# Reworking a minibinder against a bacterial EVE domain-containing protein

Target, an EVE domain-containing protein from bacteria: MAHYWLMKSEPTSFSIDDLEKRPQQIEPWDGVRNYQARNFLQAMQVNDLAFFYHSSCPNPGIVGIIKIVKPAYTDKTAFDPSHHHYDPKSKADKPQWVCVDVKFTEKFTATLRLDTLKKQPSLTSMCLLQKGNRLSVMPITTEEWNTIIQLVSAQCR

Starting binder: QEEEEDFEMSEEEFDEYEKLFLQMAKKRGGKVSRDQYIQFLLAIYRVYQQGAENGEENTYASRRRRRRRIVEAIRRIFAQ

Folding the sequences together gives this model.
């Protein structure tokens, strides 16, 4: 059974265009420091699909699709004091944080904007749209996935 | 970035819920599917999200209510 996700990144830190330019178009999805988001990363499997979501930017929304190509493993950036994702409370013998590897699959012609997503009655239960949502990694139901794919297709017309 | 808004589940609380979830799966003679585990994770998130949305304080009474709701959600996952 296929599983779907949504993963947020600030495009000034790491954009879908940055991913597209990487060798083999693969990059670790590191820097996740929320326990619930970490637990979702641990539930991912190879070939799961995710929406790439640009957050904290002038035009927030879903910008494309990525694929999980390596399941959860220790996020080494937590141990490097010079890294901006450093966590002094995380120890190498009891690592708290994980990452997955993602591969670029598709960039949408236009951002499917958060404003548009909020107007869809079929998406009212979507984690992203819940008041006070702070998750950067969250599951997406098959119905939610299909609805969003249809919205993207309609934008291209 | 609110430092004072700590309606976050502790690691100890999560470990307790996960232990309960796995014990209930074992009592029913079944393996846990990935879909059931994701439903479990989502159920916990929703209980804590609703508490934060309603302005619940992190009191003994509210923790007991959340635990009760999580137990009910786990039971529903295995009742399918």
């Amino acid at each position: 059974m296929a599983h779907y996700w949504l993963m947020k990144s600030e495009p000034t830190s790491f954009s879908i265009d940055d991913l597209e330019k990487r060798p083999q178009q693969i990059e670790p999805w590191d820097g996740v420091r929320n326990y619930q988001a970490r637990n979702f990363l641990q539930a991912m499997q190879v070939n799961d699909l995710a929406f790439f979501y640009h957050s904290s930017c002038p035009n927030p929304g879903i910008v494309g699709i990525i694929k999980i190509v390596k399941p959860a493993y220790t996020d080494k950036t937590a141990f490097d004091p010079s890294h901006h994702h450093y966590d002094p409370k995380s120890k190498a013998d009891k690592p708290q944080w994980v990452c997955v590897d993602v591969k670029f699959t598709e960039k949408f012609t236009a951002t499917l904007r958060l404003d548009t997503l909020k107007k869809q009655p079929s998406l009212t239960s979507m984690c992203l749209l819940q008041k006070g949502n702070r998750l950067s990694v969250m599951p997406i139901t098959t119905e939610e996935w299909n609805t969003i794919i249809q919205l993207v297709s309609a934008q291209c017309r | 970035q609110e430092e004072e808004e700590d309606f976050e589940m502790s690691e100890e609380e999560f470990d307790e819920y996960e232990k309960l979830f796995l014990q209930m799966a074992k009592k029913r003679g079944g393996k846990v599917s990935r879909d059931q585990y994701i439903q479990f994770l989502l159920a916990i998130y929703r209980v804590y999200q609703q508490g934060a949305e309603n302005g619940e304080e992190n009191t003994y009474a509210s923790r007991r209510r959340r635990r009760r709701r999580i137990v009910e959600a786990i039971r529903r996952i295995f009742a399918q």

All structures and binding changes here come from a model's prediction of each variant's interface, not from measurement.

## Both ends of the helix 2 contact face

The first mutant is p.Met9Thr + p.Asp35His + p.Tyr45Leu + p.Gln49Lys. Binder Tyr45 rests against target Gln36 and Leu135 and hydrogen-bonds to Asn133, while binder Gln49 bonds to the target's Lys131 backbone. The other two only graze the surface. The combination seems to diminish predicted affinity sharply. Leu45 keeps only target Leu135, Lys49 switches to target Gln130, and His35 meets target Met1. Losing the tyrosine's reach may contribute, though the replacements cannot be separated.

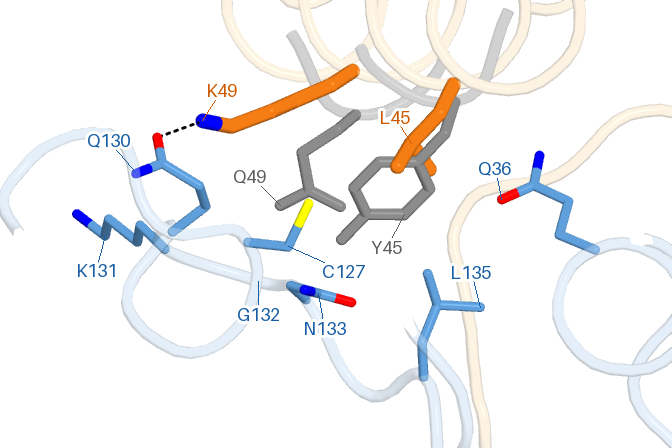
p.Tyr45Leu + p.Gln49Lys, with old side chains gray, new ones orange, and target residues including Gln130, Lys131 and Leu135 blue. In every panel, a dashed line is a polar contact in that particular model; the discussion ignores those that don't recur across predictions.

Next is p.Glu8Gly + p.Met9Val + p.Arg34Leu + p.Leu41Glu. Binder Arg34 forms a salt bridge with target Asp48 and hydrogen-bonds to His3 and the Ala43 backbone. Binder Leu41 lies against target Asn39 and Phe40, and the loop residues are peripheral. The predicted verdict: this seems to hurt binding badly. The binder shifts, and Leu34 retains only a contact with target His3. Glu41 gains hydrogen bonds to target Gln36 and Asn39, apparently too little to offset losing arginine's polar network.

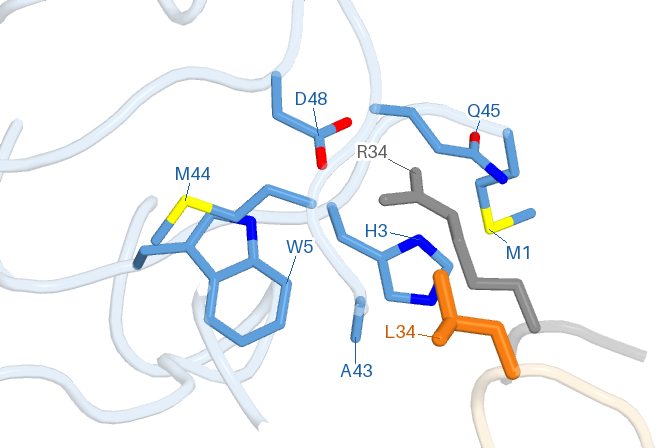
p.Arg34Leu beside target His3, Ala43, Gln45 and Asp48.

## Helix 1, the loop and the neighboring face of helix 2

The replacement p.Glu11Gly removes a helix 1 side chain that leans on target Tyr35. With it introduced, predicted affinity rises, and this becomes the baseline. Gly11 hardly reaches that tyrosine, but binder Arg34 gains a hydrogen bond to target Gln45, and binder Tyr45 meets target Cys127. Less bulk here may let helix 2 settle more closely.

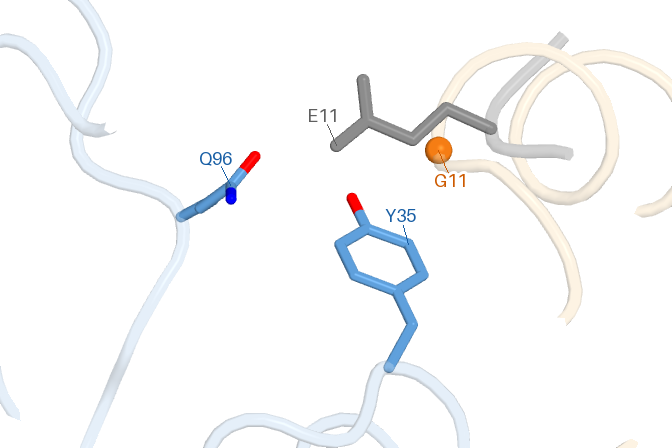
p.Glu11Gly with target Tyr35 and Gln96.

In p.Phe14Leu + p.Arg34Leu + p.Leu41Phe + p.Tyr45Phe, every original residue engages the target: Phe14 at Asn39, Arg34 around Asp48, Leu41 at Asn39 and Phe40, and Tyr45 around Leu135. This variant is predicted to be a far weaker binder than the baseline. It cannot be placed reliably on the target, so there are no new contacts to explain the loss.

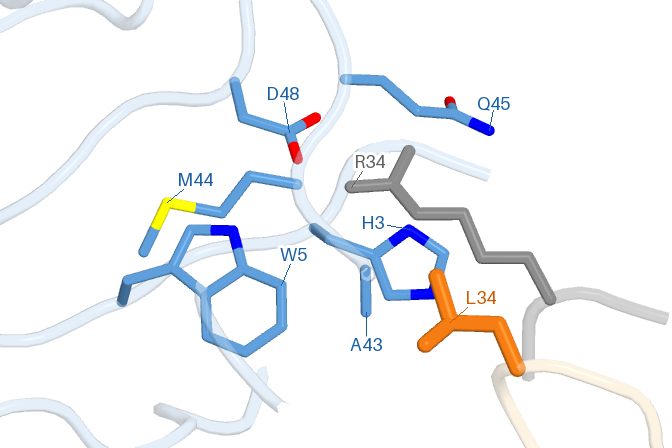
p.Arg34Leu with target His3, Trp5 and Asp48.

The mutant p.Met9Leu + p.Arg34Gln + p.Leu41Asn + p.Glu53Gln alters the same arginine and leucine, the lightly engaged Met9, and Glu53, which touches target Lys131. It seems to diminish modelled affinity. In a shifted pose, Gln34 hydrogen-bonds to target His3, Asp48 and the Ala43 backbone, and Asn41 to target Asn39. Neutral glutamine cannot form the salt bridge, however, and asparagine probably suits target Phe40 less well than leucine does.

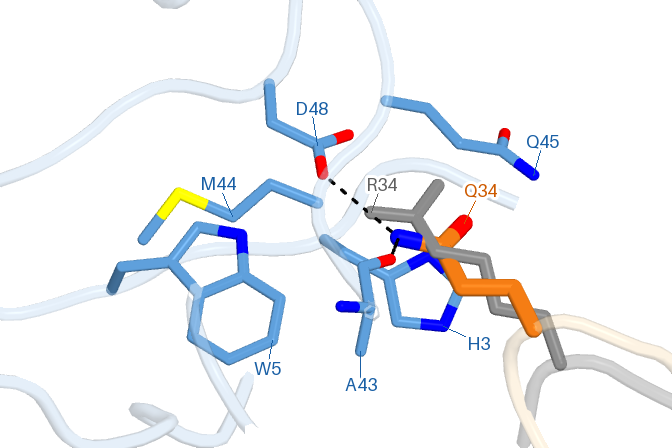
p.Arg34Gln near target His3, Ala43 and Asp48.

Now take p.Phe14Tyr + p.Arg34Leu + p.Ile44Val + p.Arg46Trp. Besides Arg34's network, this involves Phe14 against target Asn39, Ile44 skimming target Gln36, and Arg46, which has no lasting partner. The computed verdict is that it seems to hurt binding greatly. Trp46 reaches target Cys127, Gln130 and Asn133, but the binder moves, Leu34 makes no polar bonds, and Tyr45 loses its bond to target Asn133. The added aromatic surface apparently cannot cover those losses.

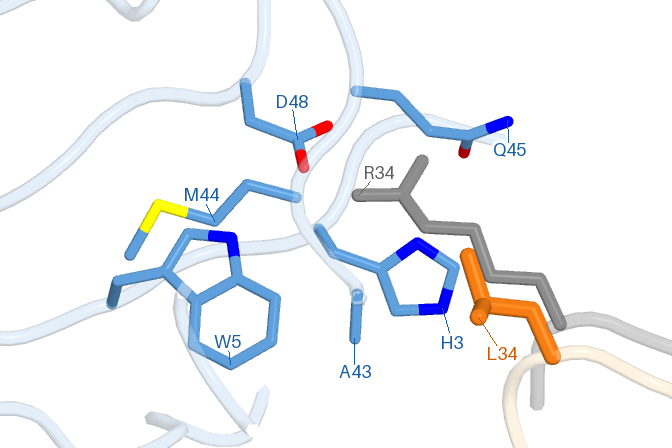
p.Arg34Leu alongside target His3, Gln45 and Asp48.

The set p.Ser10Arg + p.Phe14Arg + p.Leu41Glu + p.Tyr48Glu puts charges in place of Phe14 and Leu41, which share target Asn39, and of residues brushing target Tyr35 and Gln36. With these introduced, predicted affinity falls. Glu48 forms a salt bridge with target Arg134 and Glu41 bonds to target Asn39, yet Arg14 nearly loses contact and the pose changes. A carboxylate beside target Phe40 may pay heavily for shedding water.

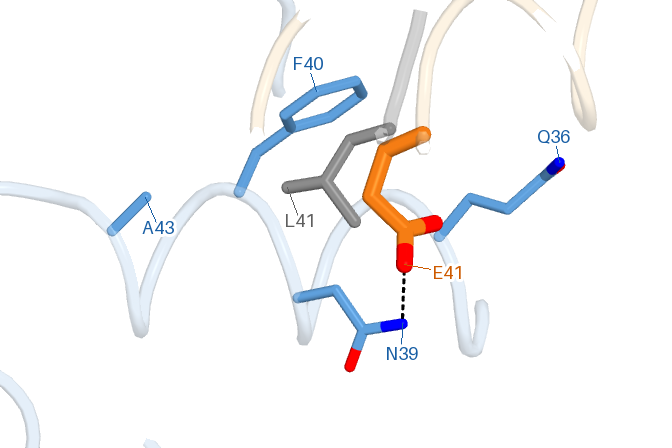
p.Leu41Glu facing target Gln36, Asn39, Phe40 and Ala43.

In the binder's loop, p.Glu8Asp shortens a residue that skims target Arg33, Asn34 and Tyr35. This variant is no different from the baseline in predicted binding, and it is not kept. Asp8 finds no consistent partner, suggesting that those glancing contacts contribute little.

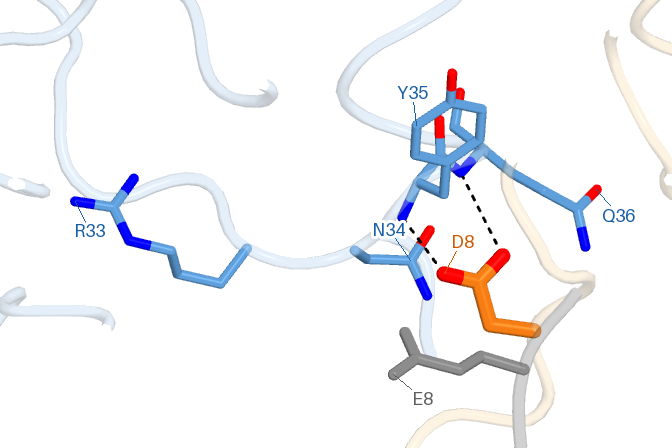
p.Glu8Asp near target Arg33, Asn34 and Tyr35.

The replacement p.Glu18Lys reverses a helix 1 charge that has no regular contact with the target. It seems to enhance predicted affinity and joins p.Glu11Gly in the baseline. Lys18 also stays clear, although binder Met9 now sits against target Gln36 and binder Tyr37 against target Ala43. Direct contacts do not explain the gain; an electrostatic or conformational effect is possible.

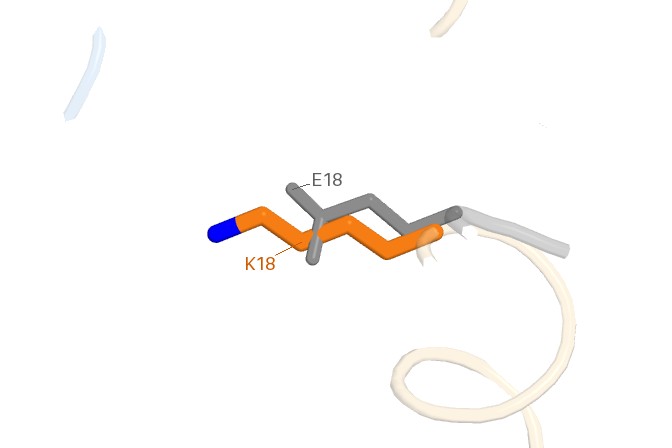
p.Glu18Lys, with no target residue near enough to draw.

## Helix 2 along the target's Gln130 to Leu135 loop

The next mutant is p.Met9Leu + p.Gln49Asn + p.Ala52Arg + p.Glu53Gln. Met9 touches target Tyr35 and Gln36, Gln49 meets target Gln130 and the Lys131 backbone, Glu53 grazes that lysine, and Ala52 is unengaged. The predicted verdict: it seems to help binding, so all four enter the baseline. Asn49 and Gln53 both hydrogen-bond to the target's Lys131 backbone, Leu9 rests on target Gln36, and Arg52 lies against target Arg134 despite their like charges. Amides suit an exposed backbone, but no replacement can take sole credit.

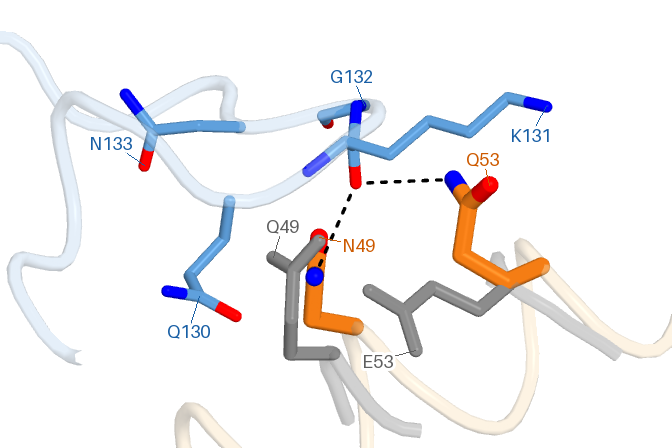
p.Gln49Asn + p.Glu53Gln beside target Gln130, Lys131, Gly132 and Asn133.

The replacement p.Tyr45Phe strips the hydroxyl from a residue that contacts target Cys127, Gln130 and Leu135 and hydrogen-bonds to Asn133 and the Cys127 backbone. With it introduced, modelled affinity holds steady, and the baseline keeps tyrosine. Phe45 still touches these residues without the hydrogen bonds. The ring probably matters more than the hydroxyl, though new bonds from binder Asn49 and Arg52 to the target loop's backbone may compensate.

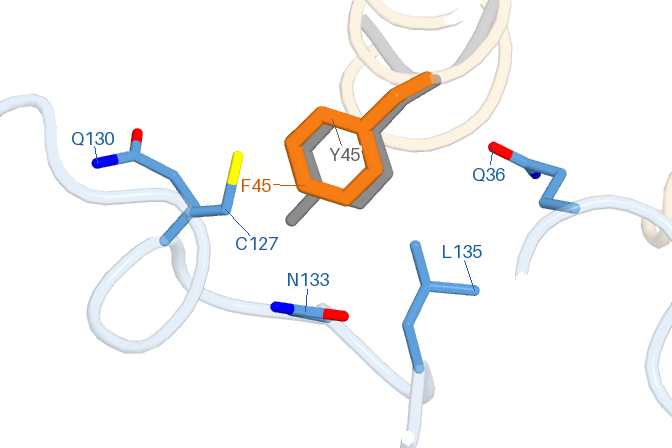
p.Tyr45Phe among target Cys127, Gln130, Asn133 and Leu135.

## The middle of helix 2 and its flanks

The mutant p.Leu41Ser changes only the leucine lying on target Asn39 and Phe40. This variant is predicted to bind far more weakly than the baseline. Ser41 reaches just the phenylalanine, and binder Tyr45 loses its backbone bond to target Gln36. A small polar side chain likely leaves this patch poorly filled.

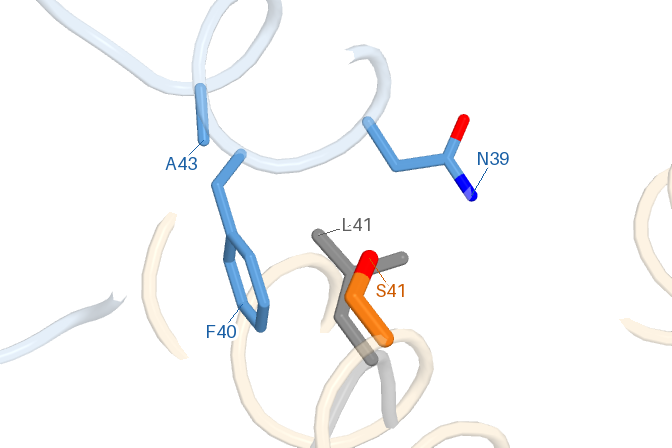
p.Leu41Ser opposite target Asn39, Phe40 and Ala43.

A turn along, p.Ile44His replaces a residue that only brushes target Gln36. It seems to diminish predicted affinity severely. His44 makes equally slight contact, but the binder repositions, losing the Glu8 salt bridge to target Arg134 and Tyr45's bonds to target Gln36 and Cys127. Isoleucine may support the binder's shape or seating.

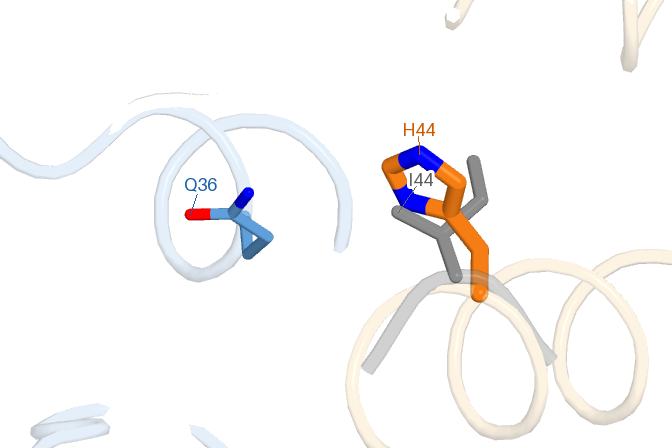
p.Ile44His next to target Gln36.

With p.Arg52Tyr, the arginine lying against target Arg134 becomes a neutral aromatic. The computed verdict is that this seems not to matter for binding, so Arg52 stays. Tyr52 contacts target Gly132 and Arg134. Since removing the like charge brings no clear benefit, surface coverage may count for more than charge here.

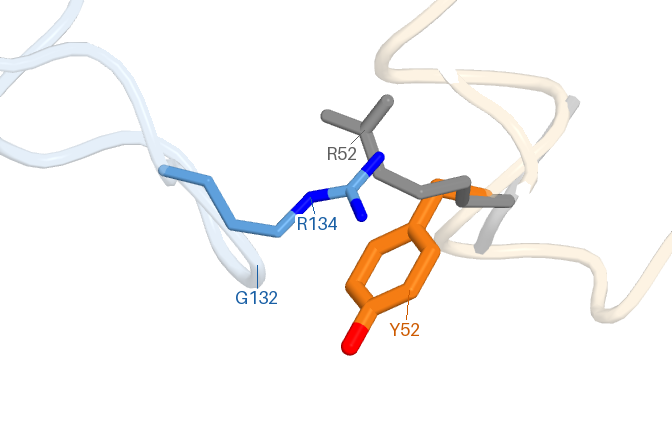
p.Arg52Tyr with target Gly132 and Arg134.

The replacement p.Leu41Thr returns to the leucine on target Asn39 and Phe40. With threonine introduced, predicted affinity falls steeply. Thr41 touches both partners, but binder Tyr45 loses its bonds to target Gln36 and Cys127. As with serine, a shorter, more polar residue that is less favorable in a helix may seat this segment poorly.

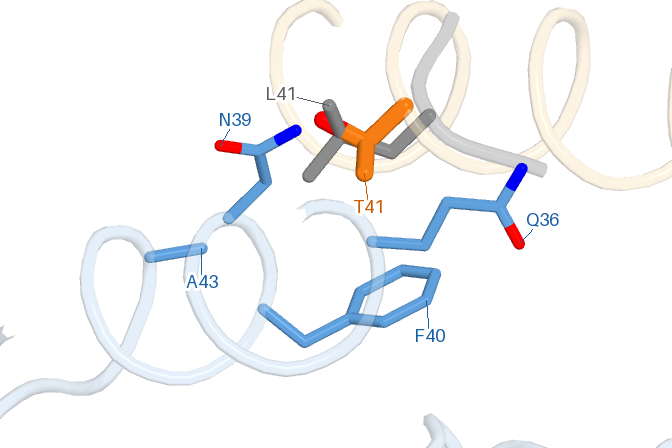
p.Leu41Thr beside target Gln36, Asn39 and Phe40.

The combination p.Ser10Gln + p.Arg34Pro + p.Ile44Met + p.Asn49Ser alters Arg34's network around target Asp48, Asn49's bond to target Lys131, and faint contacts with target Tyr35 and Gln36. It is a much weaker predicted binder than the baseline. The pose moves, and although binder Met44 bonds through its backbone to target Gln36, Pro34 and Ser49 scarcely reach their partners. Proline may also distort the helix, but its share is not isolated.

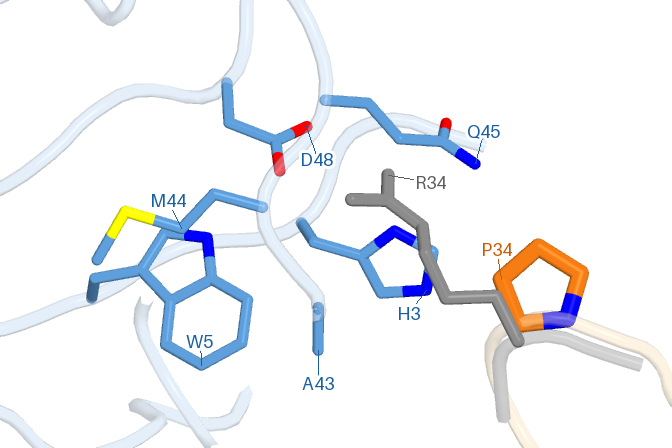
p.Arg34Pro near target His3, Gln45 and Asp48.

The mutant p.Tyr48His changes a binder ring that just skims target Gln36. It seems to diminish computed affinity greatly. His48 has no persistent partner, and binder Tyr45 loses its bond to target Cys127 and its contact with Gln130. The larger ring may brace its neighbor, though direct contacts leave the size of the loss unexplained.

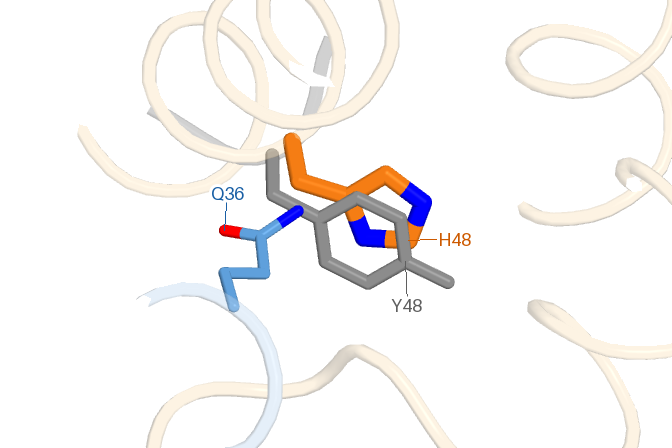
p.Tyr48His with target Gln36.

The replacement p.Tyr37Pro exchanges a helix 2 ring resting on target Ala43. The predicted verdict: it seems to hurt binding. Pro37 loses that contact and, lacking a backbone amide hydrogen, probably weakens the helix too.

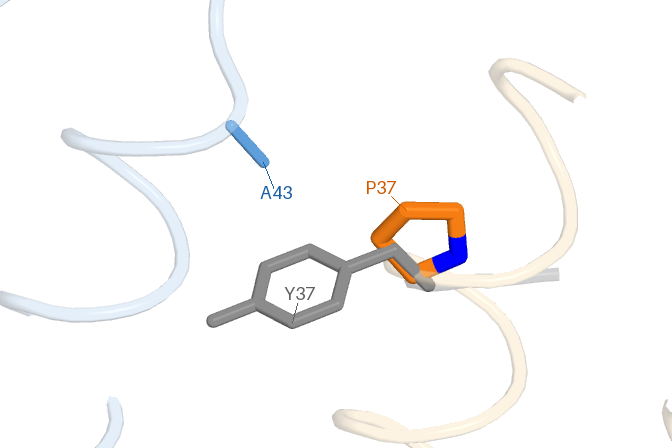
p.Tyr37Pro beside target Ala43.

## The whole interface

The best design carries p.Met9Leu + p.Glu11Gly + p.Glu18Lys + p.Gln49Asn + p.Ala52Arg + p.Glu53Gln. It is predicted to bind far better than the start, with a confidently modelled interface.

Its sequence: QEEEEDFELSGEEFDEYKKLFLQMAKKRGGKVSRDQYIQFLLAIYRVYNQGRQNGEENTYASRRRRRRRIVEAIRRIFAQ

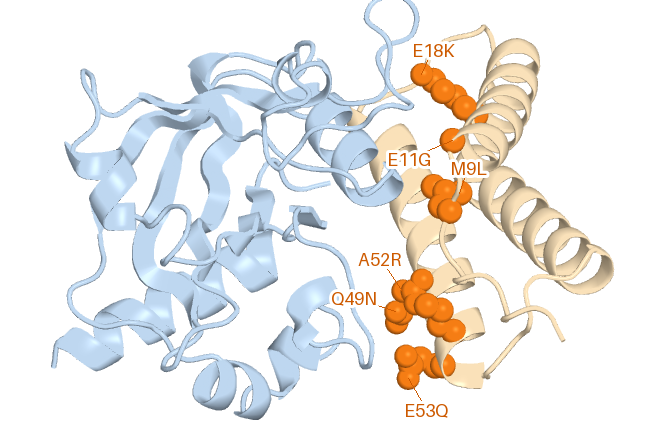
The final complex, with the target pale blue, the binder pale orange, and side chains that differ from the start as orange spheres.

The predictions favor an interface carried by binder helix 2. At position 34 they favor arginine, pairing with target Asp48 and bonding to His3 and Ala43, although it is only ever replaced alongside other residues. Position 41 suits leucine against target Asn39 and Phe40, and position 45 an aromatic ring, tyrosine or phenylalanine, against target Cys127 and Leu135.

Around that core, they favor binder Gly11 and Lys18 and, as a group, Leu9, amides at 49 and 53 facing the target's Lys131 backbone, and a large side chain at 52. They disfavor small or polar residues at 41, proline in helix 2, and histidine in place of binder Ile44 or Tyr48, two positions that appear to matter despite hardly touching the target.